# Mutating a nanobody against a DUF2591 domain-containing protein

Target, a DUF2591 domain-containing protein: MEDRELLELAAKASRQERSPAGDLWSNERGMLWNPLDDDGDALRLAIRLRLWLHVEEYSASARRAGGAWIGCEARLHGGIKAATRRAIVRAAAAIGKEM

Starting nanobody, the binder (both chains numbered sequentially): QVQLVQSGGGLVQAGGSLRLSCAASVRISSISILGWYRQAPGKQRELVADIFRNGRTDYADSGKGRFTISRDNAKNTVYLQMNRLKPEDTAVYYCHAVLLGRRFIQAWGQGTQVTVSS

Modelled complex:
Amino acid sequence: MEDRELLELAAKASRQERSPAGDLWSNERGMLWNPLDDDGDALRLAIRLRLWLHVEEYSASARRAGGAWIGCEARLHGGIKAATRRAIVRAAAAIGKEM
Amino acid sequence: QVQLVQSGGGLVQAGGSLRLSCAASVRISSISILGWYRQAPGKQRELVADIFRNGRTDYADSGKGRFTISRDNAKNTVYLQMNRLKPEDTAVYYCHAVLLGRRFIQAWGQGTQVTVSS
């Protein structure tokens, strides 16, 4: 699944704001919303959806309440921080896909 | 590759108890998250309980106070003790393992039927 699709589904799940031009928008940062790249956007996404997170040295996983764990490997995503953000976004996208 | 072999299901009357067992092909002390899930006919698979490497546990509301997840590292086995069973607990139960090493690995047990008659 492409990153744009992931972000749109995660935004659907979290009812993310948009700019007047229709772009996904972070009012907190005053710029484009991207929880794959920004720690704050990722954390706010996880909080809004009440995601569970489990982070180890080399991989991380996230899930919705009652859902299966969705994991990401640090080696595939540029480190554990990026892998953690991606696990959050993938868990959020899974919620959005079911909506 | 992690293999999980389940045992302990069956038929029980409402109010009864069952203990599910799940033996792992790797040391369970190396598994980041062990859990039990269940799937009733026509429903999606849902979490019942998790146990983390540090011993912390989490329970879904449906079984909280009645179900207990535990493990025995020496026997390489995770358990689900189910007490005061209700007909709505009827489902196929699956054990699950998540390893969060350099690779993300997960495995499922083969499933065991639990049927609670009224």
């Amino acid at each position: 699944m492409e990153d744009r699709e992931l972000l749109e589904l995660a935004a659907k799940a979290s009812r993310q704001e948009r700019s007047p031009a229709g772009d996904l928008w972070s009012n907190e940062r005053g710029m484009l919303w991207n929880p794959l790249d920004d720690d704050g956007d990722a954390l706010r996404l996880a909080i809004r959806l009440r995601l569970w997170l489990h982070v180890e040295e080399y991989s991380a996983s996230a899930r919705r309440a009652g859902g299966a764990w969705i994991g990401c490997e640090a080696r595939l995503h540029g480190g554990i921080k990026a892998a953690t953000r991606r696990a959050i976004v993938r868990a959020a996208a899974a919620i959005g896909k079911e909506m | 590759q992690v293999q999980l072999v389940q045992s302990g299901g069956g038929l029980v009357q409402a109010g009864g108890s069952l203990r599910l067992s799940c033996a792992a092909s790797v040391r369970i002390s190396s598994i980041s998250i062990l859990g039990w899930y269940r799937q009733a006919p026509g429903k999606q698979r849902e979490l019942v309980a998790d146990i983390f490497r540090n011993g912390r546990t989490d329970y879904a509301d449906s079984g909280k106070g009645r179900f207990t997840i535990s493990r025995d590292n020496a026997k390489n086995t995770v358990y689900l003790q189910m007490n005061r069973l209700k007909p709505e607990d009827t489902a196929v139960y699956y054990c699950h393992a998540v390893l969060l090493g350099r690779r993300f690995i997960q495995a499922w047990g083969q499933g065991t039927q639990v049927t609670v008659s009224s």

All structures and binding outcomes described here were predicted computationally, not measured.

## Step 1: S32L

The binder's S32, in CDR1, only grazed the target's H54 and E56. Predicted binding strength for the S32L variant was far lower than for the parent sequence. No reliable bound pose emerged, and the serine stayed. Leucine may have been too bulky or too nonpolar for a spot beside a glutamate.

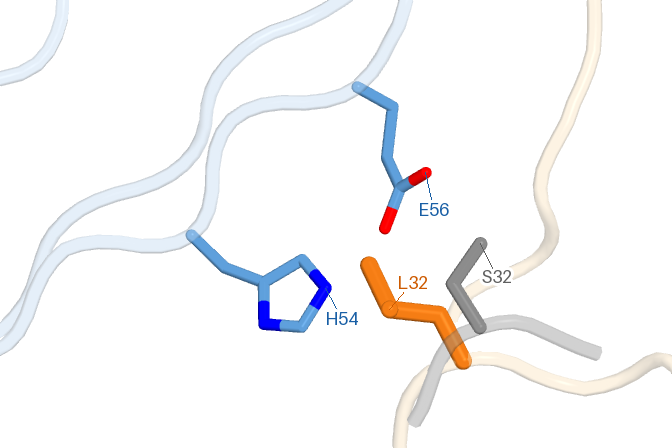
S32L near the target's H54 and E56, with the old side chain in gray, the new one in orange and target residues in blue. Each close-up shows one of several predicted models, with close polar atoms joined by dashes; only those that persist from model to model count as bonds in the text.

## Step 2: L100I

L100, in the binder's CDR3, packed against the target's H54, E56 and S59, and its backbone hydrogen-bonded to S59. With L100I, the binder's engagement with the target was expected to be severely impaired. The variant had no convincing pose and was dropped. Isoleucine matches leucine in size but branches closer to the backbone, so the site probably depended on side-chain shape.

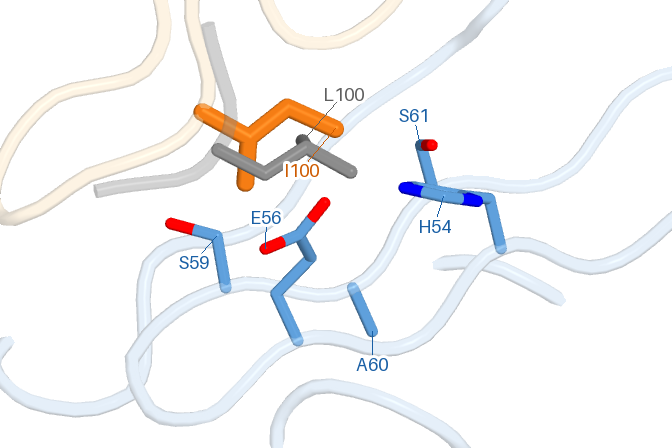
L100I with the target's H54, E56, S59, A60 and S61.

## Step 3: R102K

The binder's R102, also in CDR3, lay against the target's Y58. The computed verdict on R102K was that binding held steady. Lysine made the same contact, suggesting that either long, positively charged side chain could cover the aromatic ring. The parent sequence kept arginine.

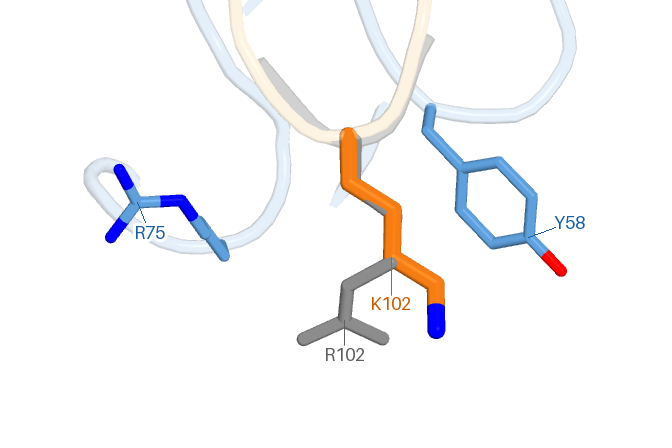
R102K with the target's Y58 and R75.

## Step 4: Q106M

Q106, late in the binder's CDR3, brushed the target's W69. The Q106M change was predicted to help binding, and it was carried forward. Methionine also touched W69 only lightly, while the binder's framework residue Y37 gained packing against the target's G67. A less polar neighbor may have suited the tryptophan, though so faint a contact did not clearly explain the gain.

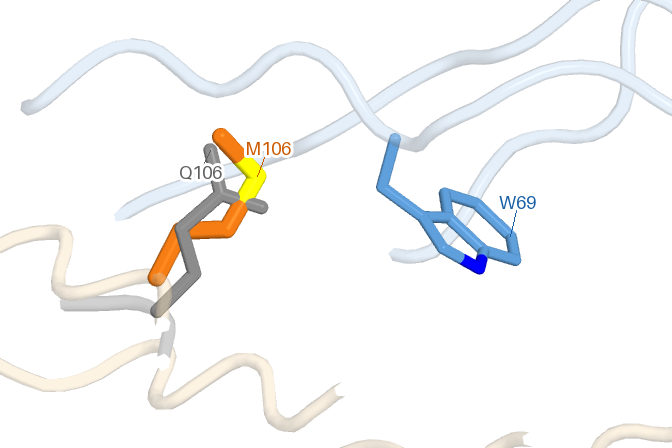
Q106M beside the target's W69.

## Step 5: D58N

The binder's D58, in CDR2, packed against the target's W52 and formed a salt bridge with its R63. With D58N, binding was expected to increase relative to the parent sequence, and the mutation was kept. Asparagine preserved the packing but gave up the salt bridge. Because the binder's D50 already paired with R63, a second negative charge may have cost more to strip of water than it returned.

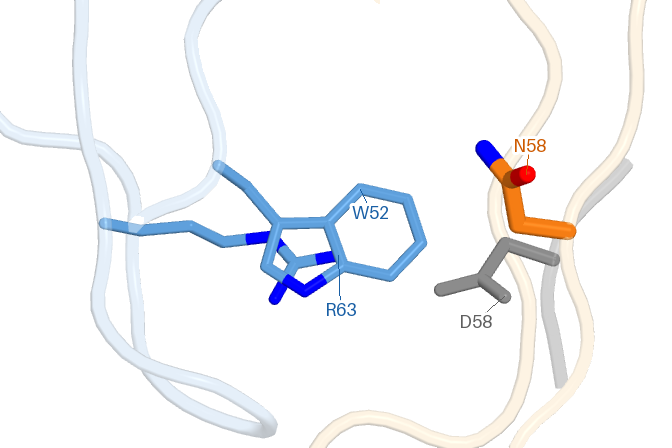
D58N with the target's W52 and R63.

## Step 6: F52P

F52, in the binder's CDR2, rested on the target's H54 and W69. Modelled binding strength for the F52P variant was lower than for the parent sequence, so phenylalanine stayed. Proline scarcely reached H54 and lost W69 altogether. Its small ring probably could not fill the space that phenylalanine had occupied.

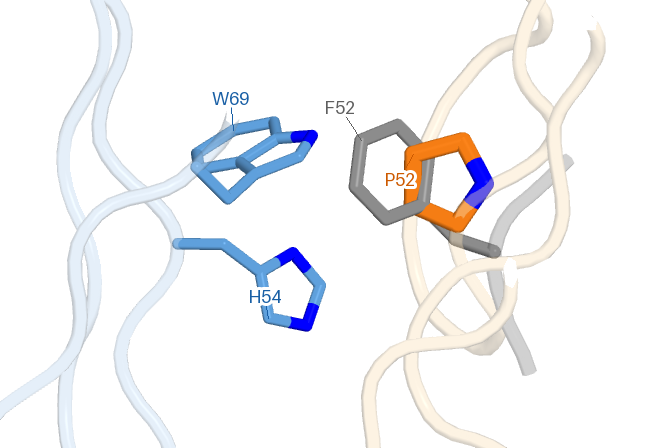
F52P with the target's H54 and W69.

## Step 7: I33T

The binder's I33, in CDR1, packed against the same target pair, H54 and W69. With I33T, engagement was predicted to be roughly preserved, and the parent sequence stood.

Threonine traded that packing for a hydrogen bond to H54. Elsewhere, the binder's Y37 gained a hydrogen bond to the target's R63, while its F52 and L100 stopped packing on the target's H54 and S59, respectively. The polar gains may have offset the lost packing in this background.

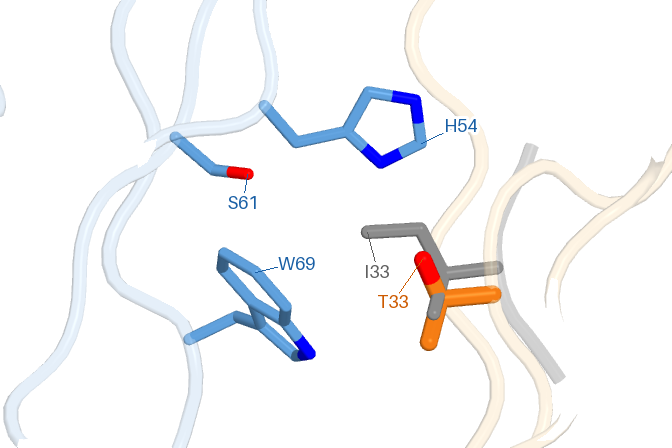
I33T with the target's H54, S61 and W69.

## Step 8: F52W

This step returned to the binder's F52, which lay against the target's H54 and W69. The computed verdict on F52W was worsened binding, and it was set aside.

Tryptophan kept both contacts and also reached the target's own W52. However, the binder's D50 lost its salt bridge with the target's R63, and its L100 no longer packed on the target's S59. The larger ring probably displaced its neighbors. Together with the proline result, this suggested that phenylalanine was about the size the site could use.

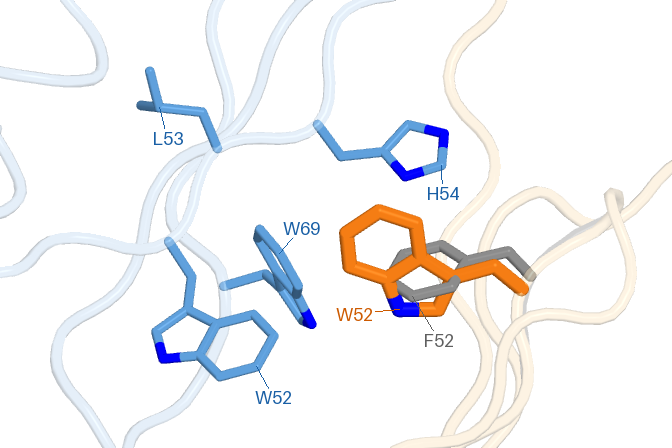
The binder's F52W with the target's W52, L53, H54 and W69.

## Step 9: R103P

R103, in the binder's CDR3, packed against the target's E73 and R75, which put two positive charges close together. The R103P change was predicted to hurt binding and was not kept.

Proline removed the charge pairing but barely reached E73. The binder's L100 and F104 gained packing on the target's S61 and S59, respectively. Losing arginine's long contact surface, or constraining the loop backbone, apparently outweighed those gains and any relief from repulsion.

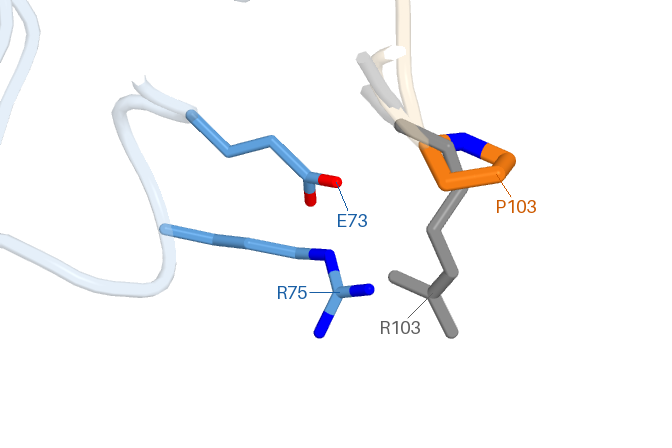
R103P with the target's E73 and R75.

## Step 10: R53K

The binder's R53, in CDR2, formed a salt bridge with the target's E56. With R53K, binding was expected to stay level with the parent sequence, which remained unchanged. Lysine made only a glancing contact with E56. Either a nearby positive charge was enough, or this salt bridge contributed little.

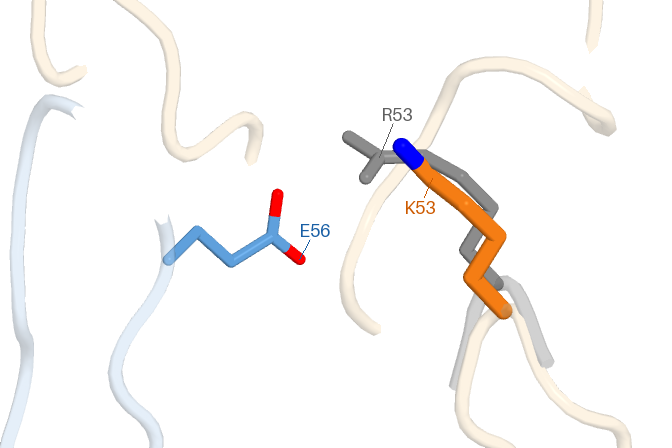
R53K beside the target's E56.

## Step 11: V98L

V98, early in the binder's CDR3, packed against the target's W69. Predicted binding strength for the V98L variant was lower than for the parent sequence, and valine stayed. Leucine still touched W69, and the binder's L100 gained packing on the target's S61, so the contacts did not explain the decline. Valine's branch at the beta carbon, next to the backbone, may have helped hold the local conformation.

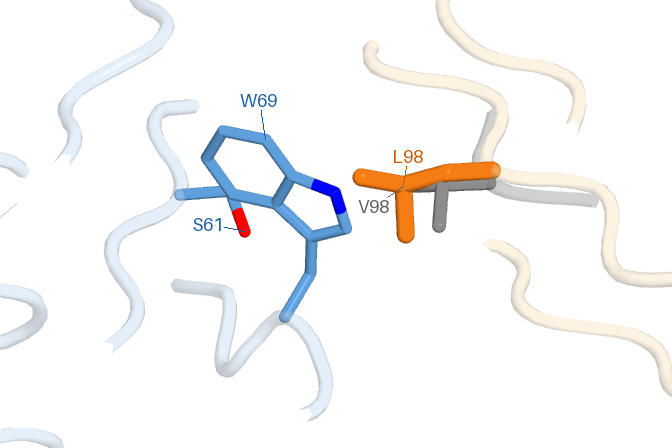
V98L with the target's S61 and W69.

## Step 12: V98I

The next mutation again replaced the binder's V98, which sat against the target's W69. With V98I, engagement was expected to be preserved, and the parent sequence was retained. Isoleucine packed on W69 too. It is as large as leucine but beta-branched like valine, suggesting that branching mattered more here than one extra carbon.

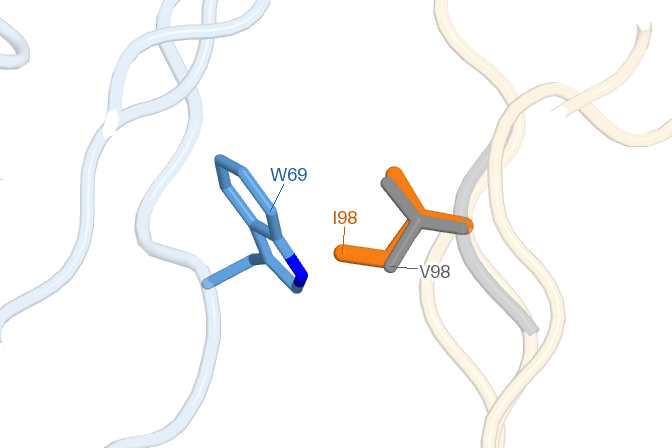
V98I beside the target's W69.

## Step 13: I33L

The binder's I33 still packed against the target's H54 and W69. The computed verdict on I33L was much worsened binding, and isoleucine stayed. Leucine touched the same two residues, so the contacts alone did not account for the drop. Threonine had been better tolerated and shares isoleucine's beta branch, which pointed to shape as the likely requirement.

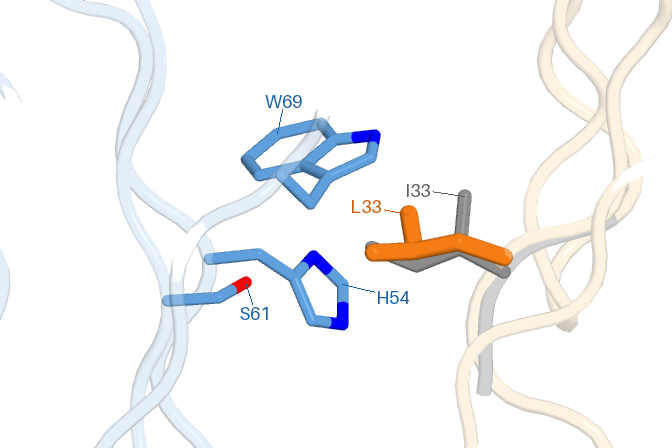
I33L with the target's H54, S61 and W69.

## Step 14: L100D

At this stage the binder's L100 lay against the target's H54, E56 and S59. The L100D change was predicted to hurt binding severely and was discarded. No dependable pose was found. Aspartate would have removed hydrophobic surface and put a negative charge near E56. Since isoleucine had also fared badly, the site seemed to need leucine's shape as well as its nonpolar character.

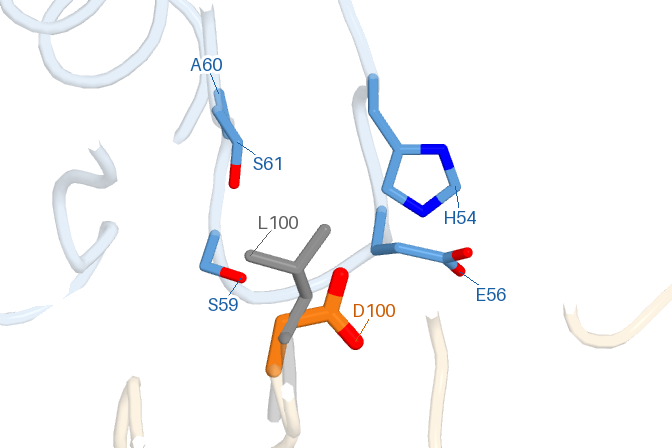
L100D with the target's H54, E56, S59, A60 and S61.

## Step 15: I33Q

This mutation put glutamine in place of the binder's I33, which contacted the target's H54 and W69. With I33Q, binding was expected to decrease sharply relative to the parent sequence, so it was not adopted. The variant could not be placed on the target with confidence. Glutamine is longer, polar and lacks a beta branch, consistent with a preference for a compact, branched side chain.

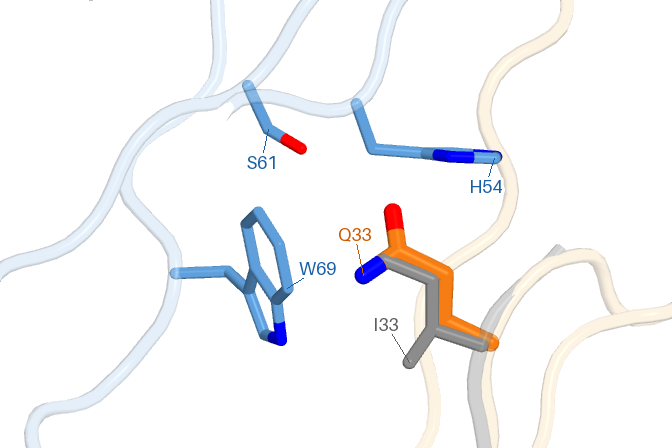
I33Q laid onto the earlier design's pose, with the target's H54, S61 and W69.

## Step 16: D50E

The binder's D50, in CDR2, formed a salt bridge with the target's R63. Modelled binding strength for the D50E variant was higher than for the parent sequence, and it was carried forward with Q106M and D58N.

Glutamate kept the salt bridge and added a hydrogen bond to the target's W69. Aspartate had made that bond in the starting design but no longer did in the parent sequence. The extra methylene probably let the carboxylate reach both partners more comfortably.

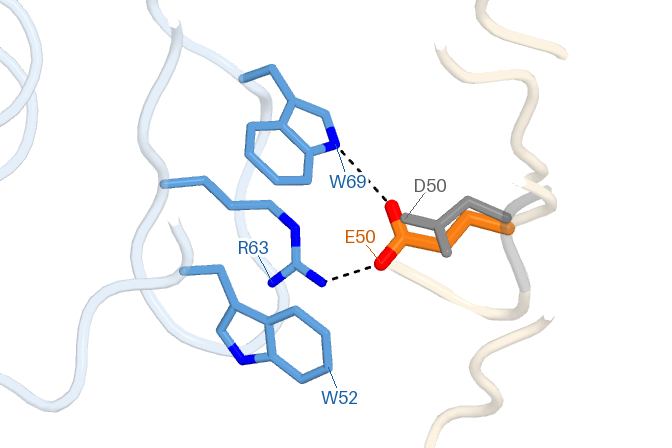
D50E with the target's W52, R63 and W69.

## Step 17: I33T

I33T was tried again, now alongside E50, with the binder's I33 still packed against the target's H54 and W69. This time engagement was predicted to be impaired, and isoleucine stayed.

Threonine again hydrogen-bonded to H54 in place of packing. The binder's S32 lost a hydrogen bond to the target's E56, and its L100 lost packing on the target's S59. The Y37 hydrogen bond gained in step 7 was not gained here, so the losses may have gone uncompensated. A mutation's effect could evidently depend on its background.

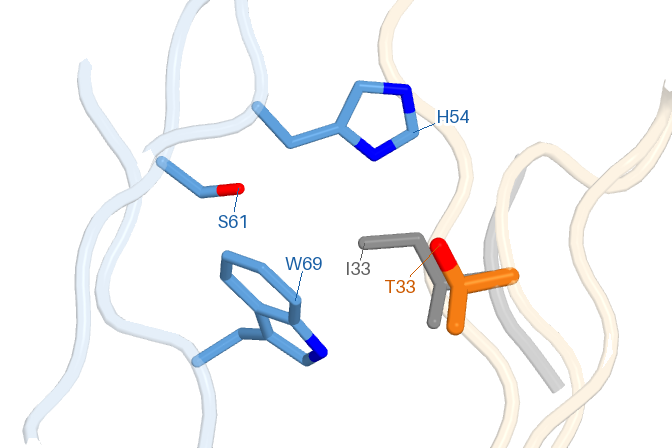
I33T in the E50 background, with the target's H54, S61 and W69.

## Step 18: F104R

F104, in the binder's CDR3, packed against the target's G71 and E73, and its backbone hydrogen-bonded to E73. The computed verdict on F104R was far worse binding, and phenylalanine stayed.

Arginine kept those contacts, added packing on the target's I70, and hydrogen-bonded to its S61 and the backbone of its W69. The binder's R103 lost packing on the target's R75. The added contacts did not explain the result. Possibly a flexible, charged side chain was costly to bury where a flat ring had covered a glycine.

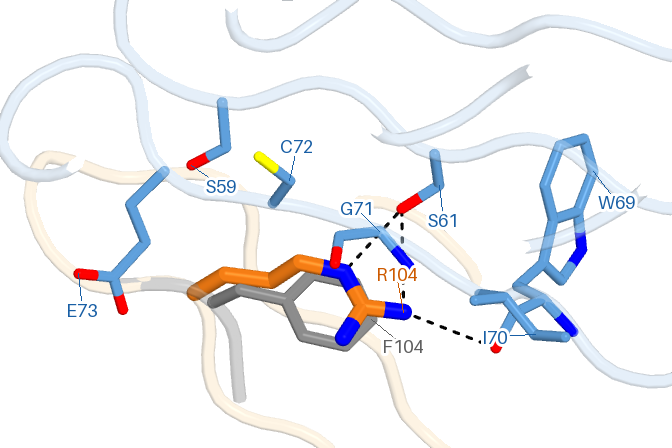
F104R with the target's S61, W69, I70, G71 and E73 among the residues drawn.

## The final design

The best design combined D50E, D58N and Q106M, and was predicted to bind far better than the starting nanobody, with a confidently modelled interface.

Final sequence: QVQLVQSGGGLVQAGGSLRLSCAASVRISSISILGWYRQAPGKQRELVAEIFRNGRTNYADSGKGRFTISRDNAKNTVYLQMNRLKPEDTAVYYCHAVLLGRRFIMAWGQGTQVTVSS

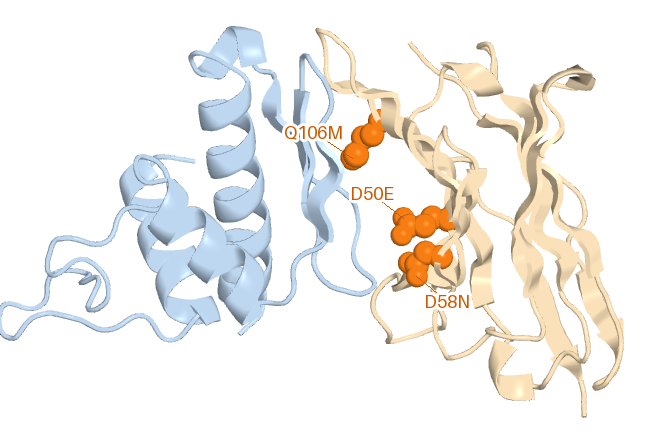
The final complex, with the target in pale blue, the binder in pale orange and the side chains that differ from the start as orange spheres.

## What this target wants from a binder

The predictions favored closely fitted hydrophobic side chains around the target's H54 and W69: on the binder, isoleucine at 33, phenylalanine at 52, valine or isoleucine at 98, and leucine at 100. They also favored the binder's F104 over the target's G71 and E73, and methionine at binder position 106, near W69.

Among the binder's polar positions, they favored glutamate at 50, linking the target's R63 and W69, neutral asparagine at 58, and serine at 32, which hydrogen-bonded to the target's E56 in the final model. Arginine or lysine served at 53 and 102, while arginine was preferred to proline at 103. The binder's Y37, L47 and W108 covered the target's G66 to A68, and its G101 backbone bonded to the target's S59, but none of these was varied.

In the binder, the predictions argued against shifting the branch point at 33, 98 or 100, adding bulk at 32 or 52, placing proline at 52 or 103, and putting polar or charged side chains at 33, 100 or 104.